Changing a nanobody at the surface of Chitinophaga CheY

The binder covers a surface of the chemotaxis response regulator CheY from Chitinophaga where an acidic loop and helix near the N-terminus lie beside a loop and helix near the C-terminus. Carboxylate groups and small nonpolar side chains sit close together there. The binder is a nanobody of 124 residues. All structures and outcomes described here are unverified computational predictions, not measurements.

Target sequence: MIKSILLIDDDADEISILNEAVEMAGSDSTCDWAEGAEKAYGVLRITKPDLILLDYNMPGADGLMCLTEIKKKKELQHIPVIMYSTCINFDMQREAMIKGAFRCIQKPASVYDLVKELKYLFAEV

Starting nanobody: QVQLQESGGGLVQAGGSLRLSCAASGRISSKLWIGWFRQAPGKEREFVATVKLKRGFTVYADFVKGRFTLSRDNAKNMVYLQMNSLKPEDTAVYYCGARESGDRIRRPGSYDYWGQGTQVTVSS

Backbone model:
Amino acid sequence: MIKSILLIDDDADEISILNEAVEMAGSDSTCDWAEGAEKAYGVLRITKPDLILLDYNMPGADGLMCLTEIKKKKELQHIPVIMYSTCINFDMQREAMIKGAFRCIQKPASVYDLVKELKYLFAEV
Amino acid sequence: QVQLQESGGGLVQAGGSLRLSCAASGRISSKLWIGWFRQAPGKEREFVATVKLKRGFTVYADFVKGRFTLSRDNAKNMVYLQMNSLKPEDTAVYYCGARESGDRIRRPGSYDYWGQGTQVTVSS
């Protein structure tokens, strides 16, 4: 079902973490990485992932703006976007959901917890 | 630029517990990983567990099997390794190491900063 995941995050460690969790989940999904919103727009011009994990707090442009730009585009607006951040409060969740996020997830503290989240997400999308 | 100091080692009977501490000082970046490694006599340094300090993300070696737990106190830049159900094969010098990248975090040769080590001895 989910064949491709785009991670939009300014921290290179996060793609390494995600790749490990996808492998441990037994998924053959592929993960692409965009270092920030501008790189993400370039990637999304060329490819259409099945799922986007979007860091809420990135230098230069926040994830909420990136979410809004993605949801403006007719060819992209159907792609589920998960807001994926170390710190997510109620107001951040509410604003993201209003802007069209599929869900907000706090970044798990372990690869095992991330595997659980991925399996749950793969069953729902 | 990062200094590391281990403490908490000692002699304990099989089945017992110890808590190791790693104090980090100096330049602590948001990319810093702090890992525990161990070295038994005649063996190479072996990965035990590591955490991306500011993110709180942890990785454990398979042999740990829930017996060891990493925790941290970011206000003090401390990383703790709680070791339960200790076995004689856990006997080693335990080192904390630091690295500013998540790539190859299980490889001791990738870590740039090391503490002096603390001896853990588990008697049968």

Residues are numbered sequentially along each chain, without an antibody numbering scheme. The nanobody begins with contacts from all three of its binding loops, CDR1, CDR2 and CDR3. Each mutant is made from the running best, initially the starting nanobody, and compared with it.

1. What W33H/G56W/T58H produces is much weaker predicted binding. In the starting binder, Trp33 of CDR1 hydrogen-bonds to target Asp13. In CDR2, Gly56 grazes target Ala109, while Thr58 hydrogen-bonds to the backbone of that alanine. The mutant cannot be placed reliably on the target, so its contacts are unknown. Histidine may not reach as far as Trp33, and tryptophan may crowd the space beside Gly56, but the effects cannot be separated.

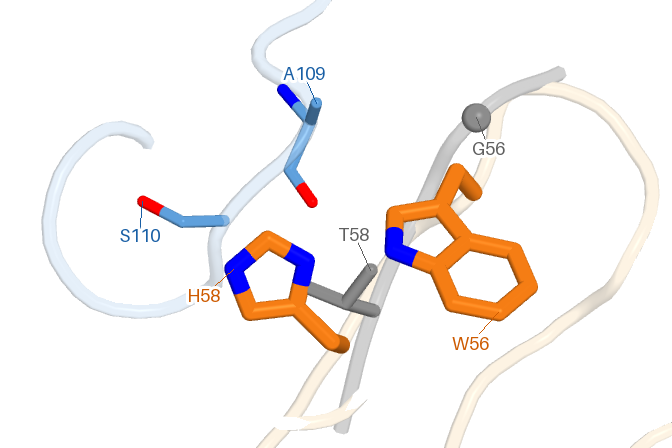
Binder changes T58H and G56W near target Ala109 and Ser110, with old side chains gray, new ones orange and target residues blue, as in all the close-ups. These views use one predicted model apiece and draw its polar contacts as dashes; the text counts only contacts that most of the models share.

2. The K52L/G56K/T58S mutant is predicted to bind far less tightly than the running best. Binder Lys52, in CDR2, forms salt bridges with target Asp11 and Asp13 and rests against the latter. Leucine offers these carboxylates no charge. The other changes add a long side chain at position 56 and remove a methyl group at 58. Losing the salt bridges is a plausible cause, although no dependable model of the complex emerges to support it.

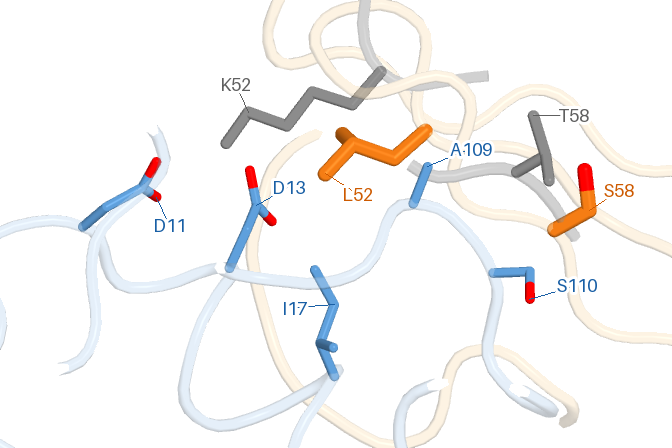
Binder changes K52L and T58S, with target Asp11, Asp13, Ile17, Ala109 and Ser110.

3. The R55L/T58Y/R106H mutant is expected to be a much worse binder than the running best. Binder Arg55, in CDR2, lies against target Glu14 and Lys107, forming a salt bridge with the glutamate and a hydrogen bond to the backbone of target Pro108. Binder Arg106, in CDR3, pairs with target Glu20. Leucine cannot make such polar contacts, and histidine is short and usually uncharged. The mutant's position is uncertain, and the result says little about the binder's new Tyr58 on its own.

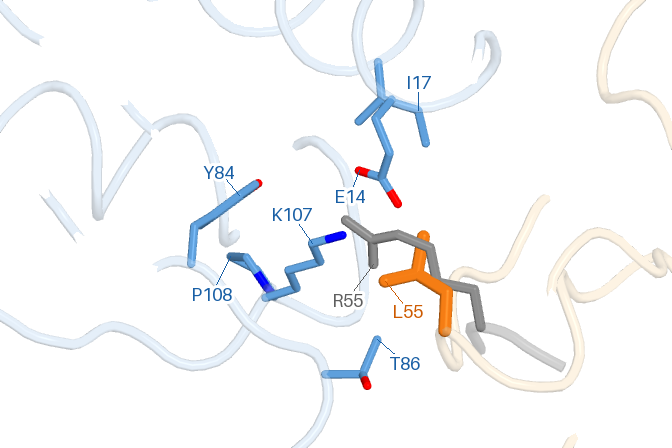
Binder change R55L, with target Glu14, Ile17, Tyr84, Thr86, Lys107 and Pro108.

4. Benchmarked against the running best, K31Y/S101G/G102Q ranks about equally for predicted binding. In CDR1, binder Lys31 only brushes target Asp13, whereas the new tyrosine leans on target Asp11. In CDR3, position 101 stays at the fringe of Asp13, and Gln102 keeps the backbone hydrogen bond that Gly102 makes to it. Position 102 can apparently accept a side chain without losing that bond. With no clear gain, the changes are not kept.

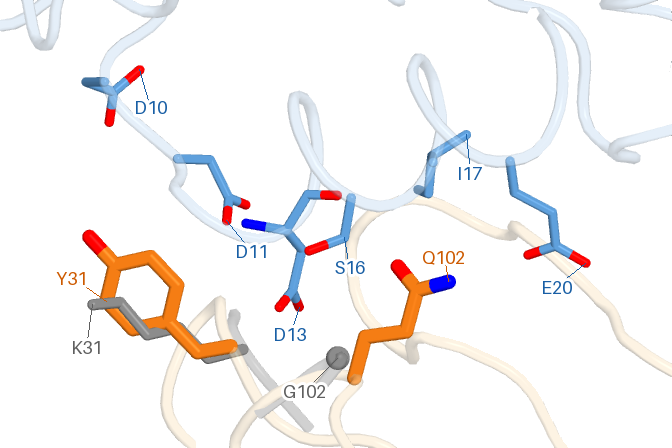
Binder changes G102Q and K31Y, with target Asp10, Asp11, Asp13, Ser16, Ile17 and Glu20.

5. R55F alone produces a large drop in predicted binding. Phenylalanine removes the positive charge that binder Arg55 holds close to target Lys107, which might seem helpful. However, it can form neither the salt bridge with target Glu14 nor the side-chain hydrogen bond that arginine can offer the backbone of Pro108, and the model finds no convincing placement for the mutant. This single change suggests that the arginine's polar contacts outweigh any repulsion from the lysine.

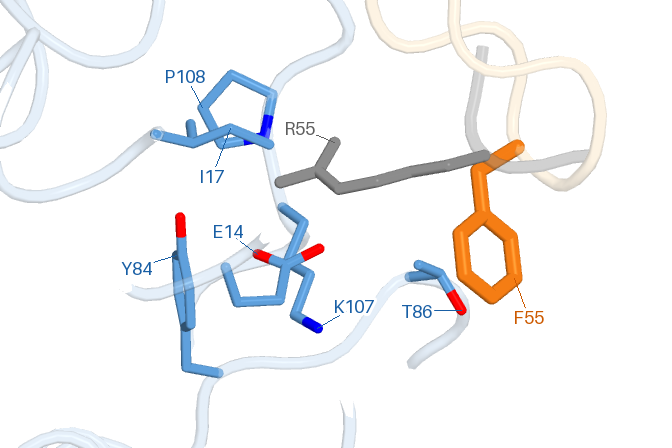
Binder change R55F, with target Glu14, Ile17, Tyr84, Thr86, Lys107 and Pro108.

6. The S30D/K52L/R106I mutant binds far less tightly than the running best in the prediction. Binder Ser30, in CDR1, has no lasting contact with the target. Binder Lys52 and Arg106, however, pair with target Asp11, Asp13 and Glu20, and both become hydrocarbons. The mutant thus loses positive charge and gains negative charge against an acidic surface. That is a reasonable explanation, though its bound geometry is unresolved and no change is isolated.

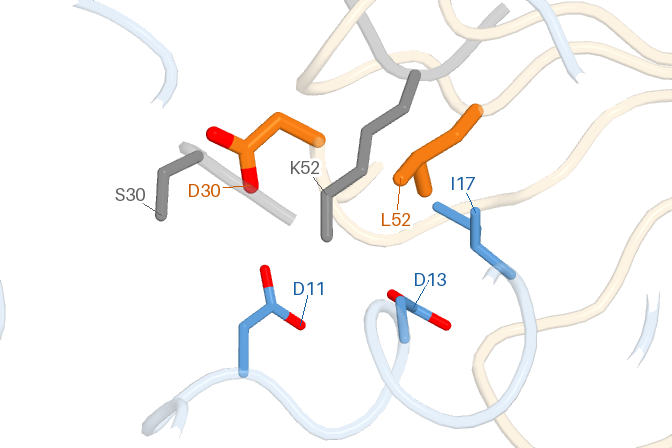
Binder changes K52L and S30D, with target Asp11, Asp13 and Ile17.

7. G56A/F57W/D103F is modelled as a worse binder than the running best. Binder Phe57, in CDR2, nestles against target Ile17, Ala109, Ser110 and Val111, a largely nonpolar patch. Tryptophan may be too large there, and alanine may restrict the turn at neighbouring Gly56. Binder Asp103, in CDR3, has no steady partner to lose. Without a trustworthy placement, the cause remains open.

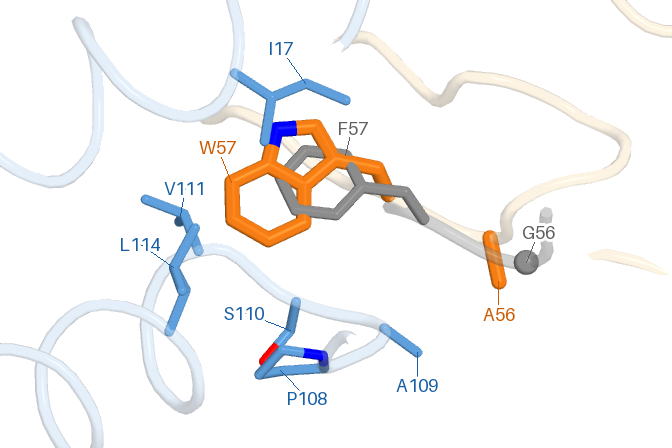
Binder changes F57W and G56A, with target Ile17, Pro108, Ala109, Ser110, Val111 and Leu114.

8. Set against the running best, D103E ranks about the same for predicted binding. The change lengthens a CDR3 side chain by one methylene group and keeps its charge. Neither the aspartate nor the glutamate makes a persistent contact with the target, which fits the neutral result. The running best retains Asp103.

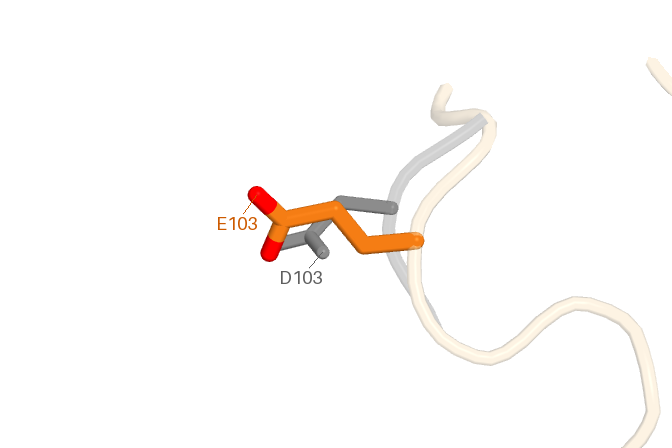
Binder change D103E, with no target residue near enough to be drawn.

9. What F57L produces is weaker predicted binding. Leucine remains hydrophobic, but it is smaller than phenylalanine and lacks the flat ring that covers target Ile17 and the stretch from Ala109 to Val111. The model cannot settle on a position for this mutant. Since nothing else changes, the patch appears to select for size and shape as well as nonpolar character.

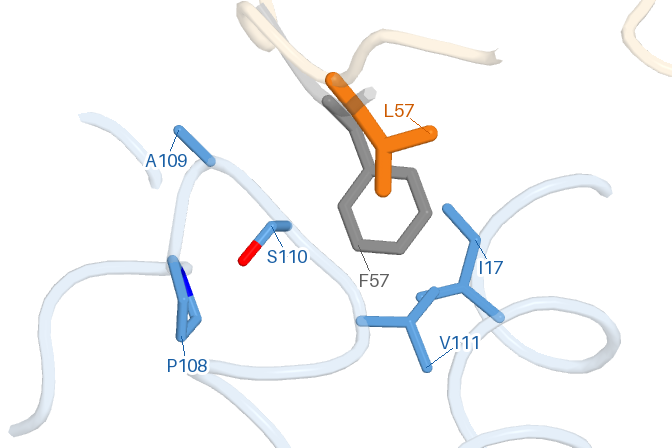
Binder change F57L, with target Ile17, Pro108, Ala109, Ser110 and Val111.

10. The R55F/S101N/G102P mutant is computed to bind much less tightly than the running best. Its new contacts cannot be assigned. R55F already causes a large predicted loss in mutant 5 and could suffice here. Binder Ser101 is marginal to the interface, but proline at 102 lacks a backbone NH and could disrupt the hydrogen bond to target Asp13. Any added cost from these CDR3 changes is hidden.

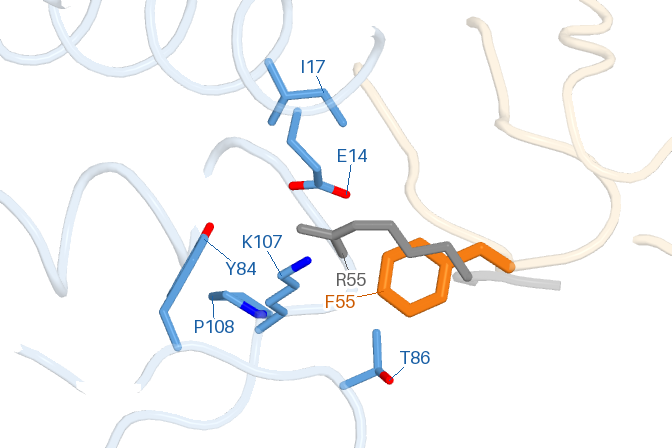
Binder change R55F, shown among target Glu14, Ile17, Tyr84, Thr86, Lys107 and Pro108.

11. W33N/G102R/R106N is predicted to be a far worse binder than the running best. The short asparagines may fall short of target Asp13 and Glu20, which binder Trp33 and Arg106 reach, and a neutral amide cannot form a salt bridge. Arginine at 102 supplies a positive charge near the acidic helix, yet the combination has no well-defined fit. Where a charge sits may matter as much as its presence.

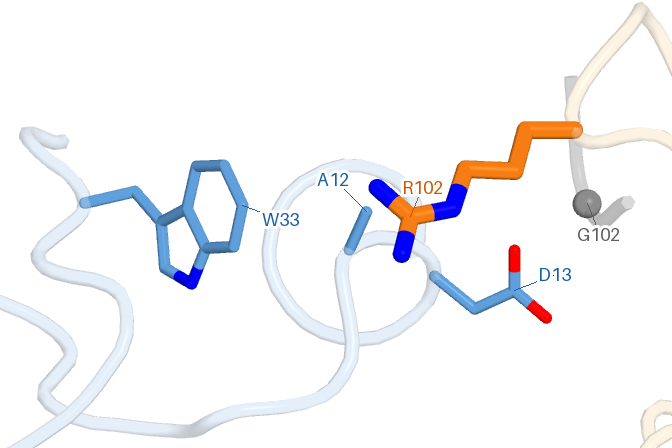
Binder change G102R, with the mutant laid onto the earlier design's pose, and the target's own Ala12, Asp13 and Trp33.

12. Compared with the running best, W33S/F57W/R106L ranks far lower for predicted binding. Serine removes the binder's indole beside target Asp13, leucine removes the charge facing target Glu20, and tryptophan enlarges the ring against target Ile17 and Val111. No reliable complex results. The loss exceeds that of mutant 7, which shares F57W, hinting at an additional cost from position 33, position 106 or both.

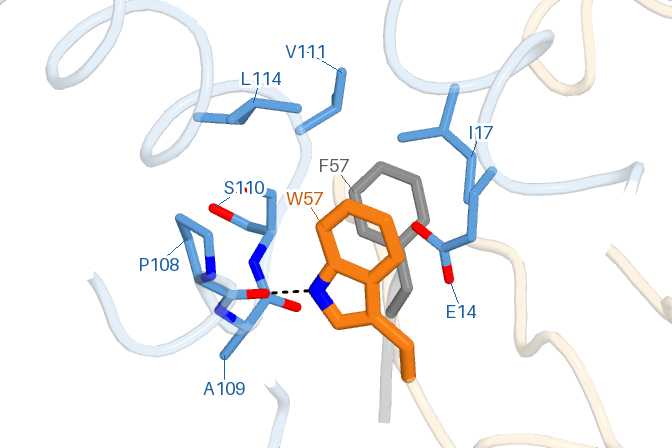
Binder change F57W, with target Glu14, Ile17, Pro108, Ala109, Ser110, Val111 and Leu114.

13. W33Y/R55H/F57L produces much weaker predicted binding. Each change looks conservative, yet tyrosine moves the hydrogen-bond donor offered to target Asp13, histidine lacks arginine's reach and dependable charge at target Glu14, and leucine covers less of the nonpolar patch. The mutant's placement is uncertain. Because F57L alone costs less, the changes at binder positions 33 and 55 probably add to the loss, singly or together.

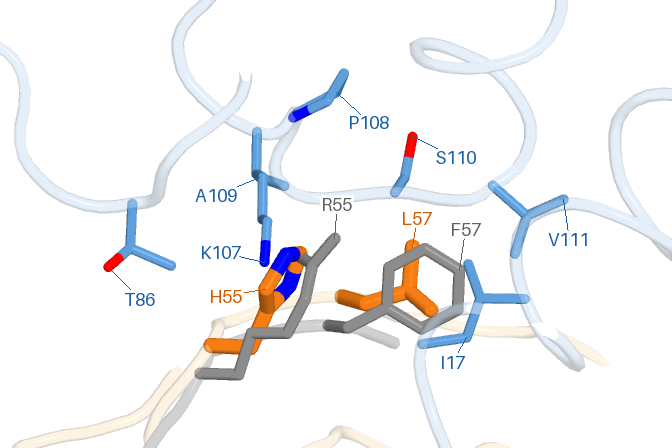
Binder changes R55H and F57L, with target Ile17, Thr86, Lys107, Pro108, Ala109, Ser110 and Val111.

14. The K31S/G56T/D103N mutant is expected to bind far less tightly than the running best. Binder Lys31 and Gly56 only skim target Asp13 and Ala109, respectively, and binder Asp103 has no stable contact. These contacts do not explain the loss, and the mutant yields no dependable structure. One possibility is that the CDR2 turn needs glycine's flexibility: every mutant replacing Gly56 fares poorly, though always with other changes present.

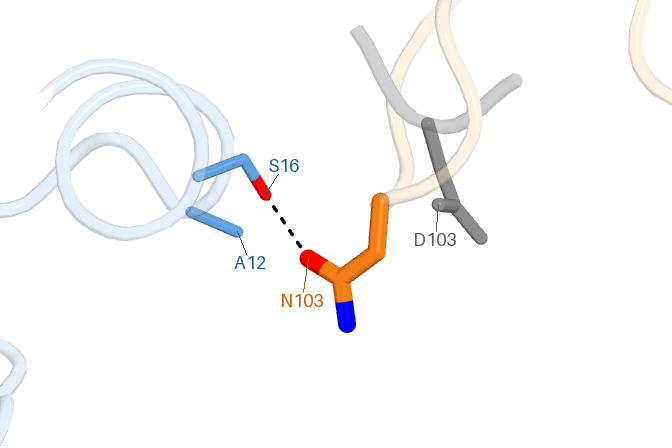
Binder change D103N, with target Ala12 and Ser16.

15. T58Y is predicted to be a far better binder than the running best. Binder Thr58 makes a backbone-to-backbone hydrogen bond with target Ala109 and a further hydrogen bond to that residue's backbone. Tyrosine keeps the first, gives up the second and lies against the alanine. The broad ring probably gains more by covering this small nonpolar residue than the lost bond costs. Mutant 3 also contains T58Y, so its loss likely comes from the accompanying arginine replacements. T58Y is carried forward as the new running best.

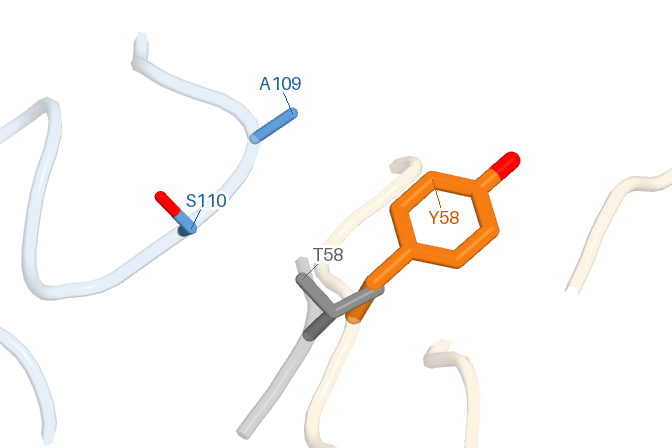
Binder change T58Y, with target Ala109 and Ser110.

16. Benchmarked against the running best, G102Y/D103E/R107G ranks far higher for predicted binding. Binder Tyr102 keeps the backbone hydrogen bond to target Asp13, lies along target Asp13, Ser16, Ile17 and Glu20, and hydrogen-bonds to Glu20. A ring tipped with a hydroxyl suits this partly nonpolar, partly acidic helix face. Binder positions 103 and 107 have no steady target contact before or after.

Elsewhere, binder Lys31 gains a salt bridge with target Asp11, while binder Lys52 and Arg55 lose close packing against Asp13 and Glu14, respectively, but keep their salt bridges. The contacts point to Tyr102, and D103E alone is neutral in mutant 8. Still, G102Y is not isolated, and R107G could alter the loop's shape or charge. All three changes are carried forward.

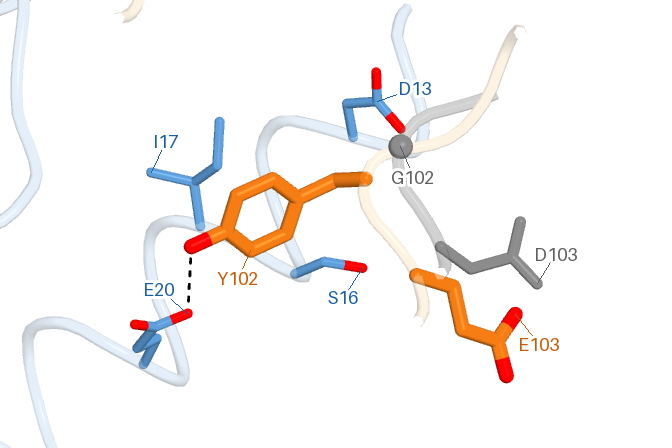
Binder changes G102Y and D103E, with target Asp13, Ser16, Ile17 and Glu20.

17. What K52Y produces is a large loss of predicted binding. Binder Tyr52 hydrogen-bonds to target Asp11 and rests on Asp13, replacing the lysine's salt bridges to both. Other contacts appear: binder Trp33 meets target Ile17, binder Lys54 pairs with target Asp11, and binder Arg55 again lies against target Glu14. These gains do not compensate. The inference is that the two aspartates favor a positive charge at this exact position, which also fits both mutants containing K52L. Lys52 stays.

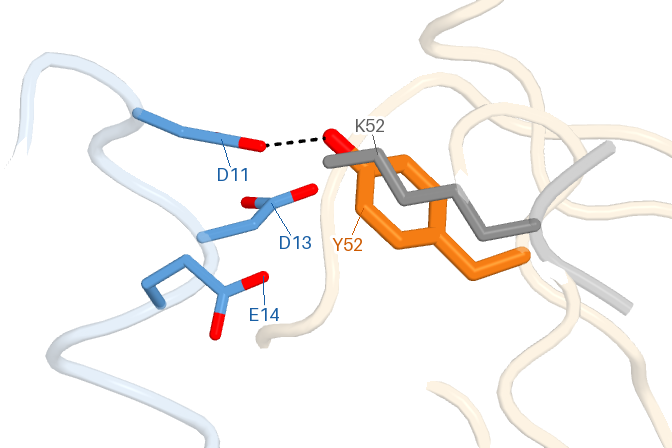
Binder change K52Y, with target Asp11, Asp13 and Glu14.

The best design overall is mutant 16, which carries T58Y/G102Y/D103E/R107G. It is predicted to bind far better than the starting nanobody, and its interface is modelled with confidence.

Final nanobody: QVQLQESGGGLVQAGGSLRLSCAASGRISSKLWIGWFRQAPGKEREFVATVKLKRGFYVYADFVKGRFTLSRDNAKNMVYLQMNSLKPEDTAVYYCGARESYERIRGPGSYDYWGQGTQVTVSS

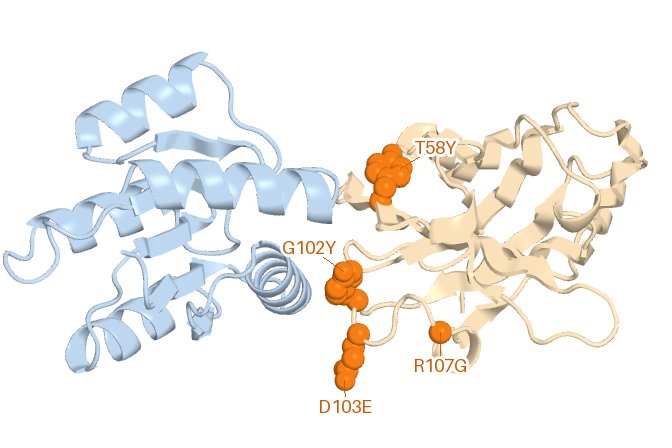
The whole final complex, with the target pale blue, the binder pale orange and the side chains that differ from the start shown as orange spheres.

Against this surface of CheY, the predictions favor well-placed positive charges facing the acidic residues. Single changes support the binder's lysine at 52, paired with target Asp11 and Asp13, and its arginine at 55, which links target Glu14 to the backbone of Pro108. Binder Arg106 at target Glu20, Trp33 at Asp13 and Lys31 at Asp11 complete the polar network, although their individual value is untested.

The predictions also favor aromatic rings over the target's nonpolar surfaces: phenylalanine at binder position 57 against target Ile17 and Ala109 to Val111, tyrosine at 58 against Ala109 and, with less direct evidence, tyrosine at 102 along the helix from Asp13 to Glu20. Both tyrosines add packing while preserving a backbone hydrogen bond. The changes to avoid are uncharged replacements for binder Lys52 or Arg55 and the smaller leucine in place of Phe57. Replacing binder Trp33, Gly56 or Arg106 also calls for caution, since every combination that does so is predicted to bind more weakly.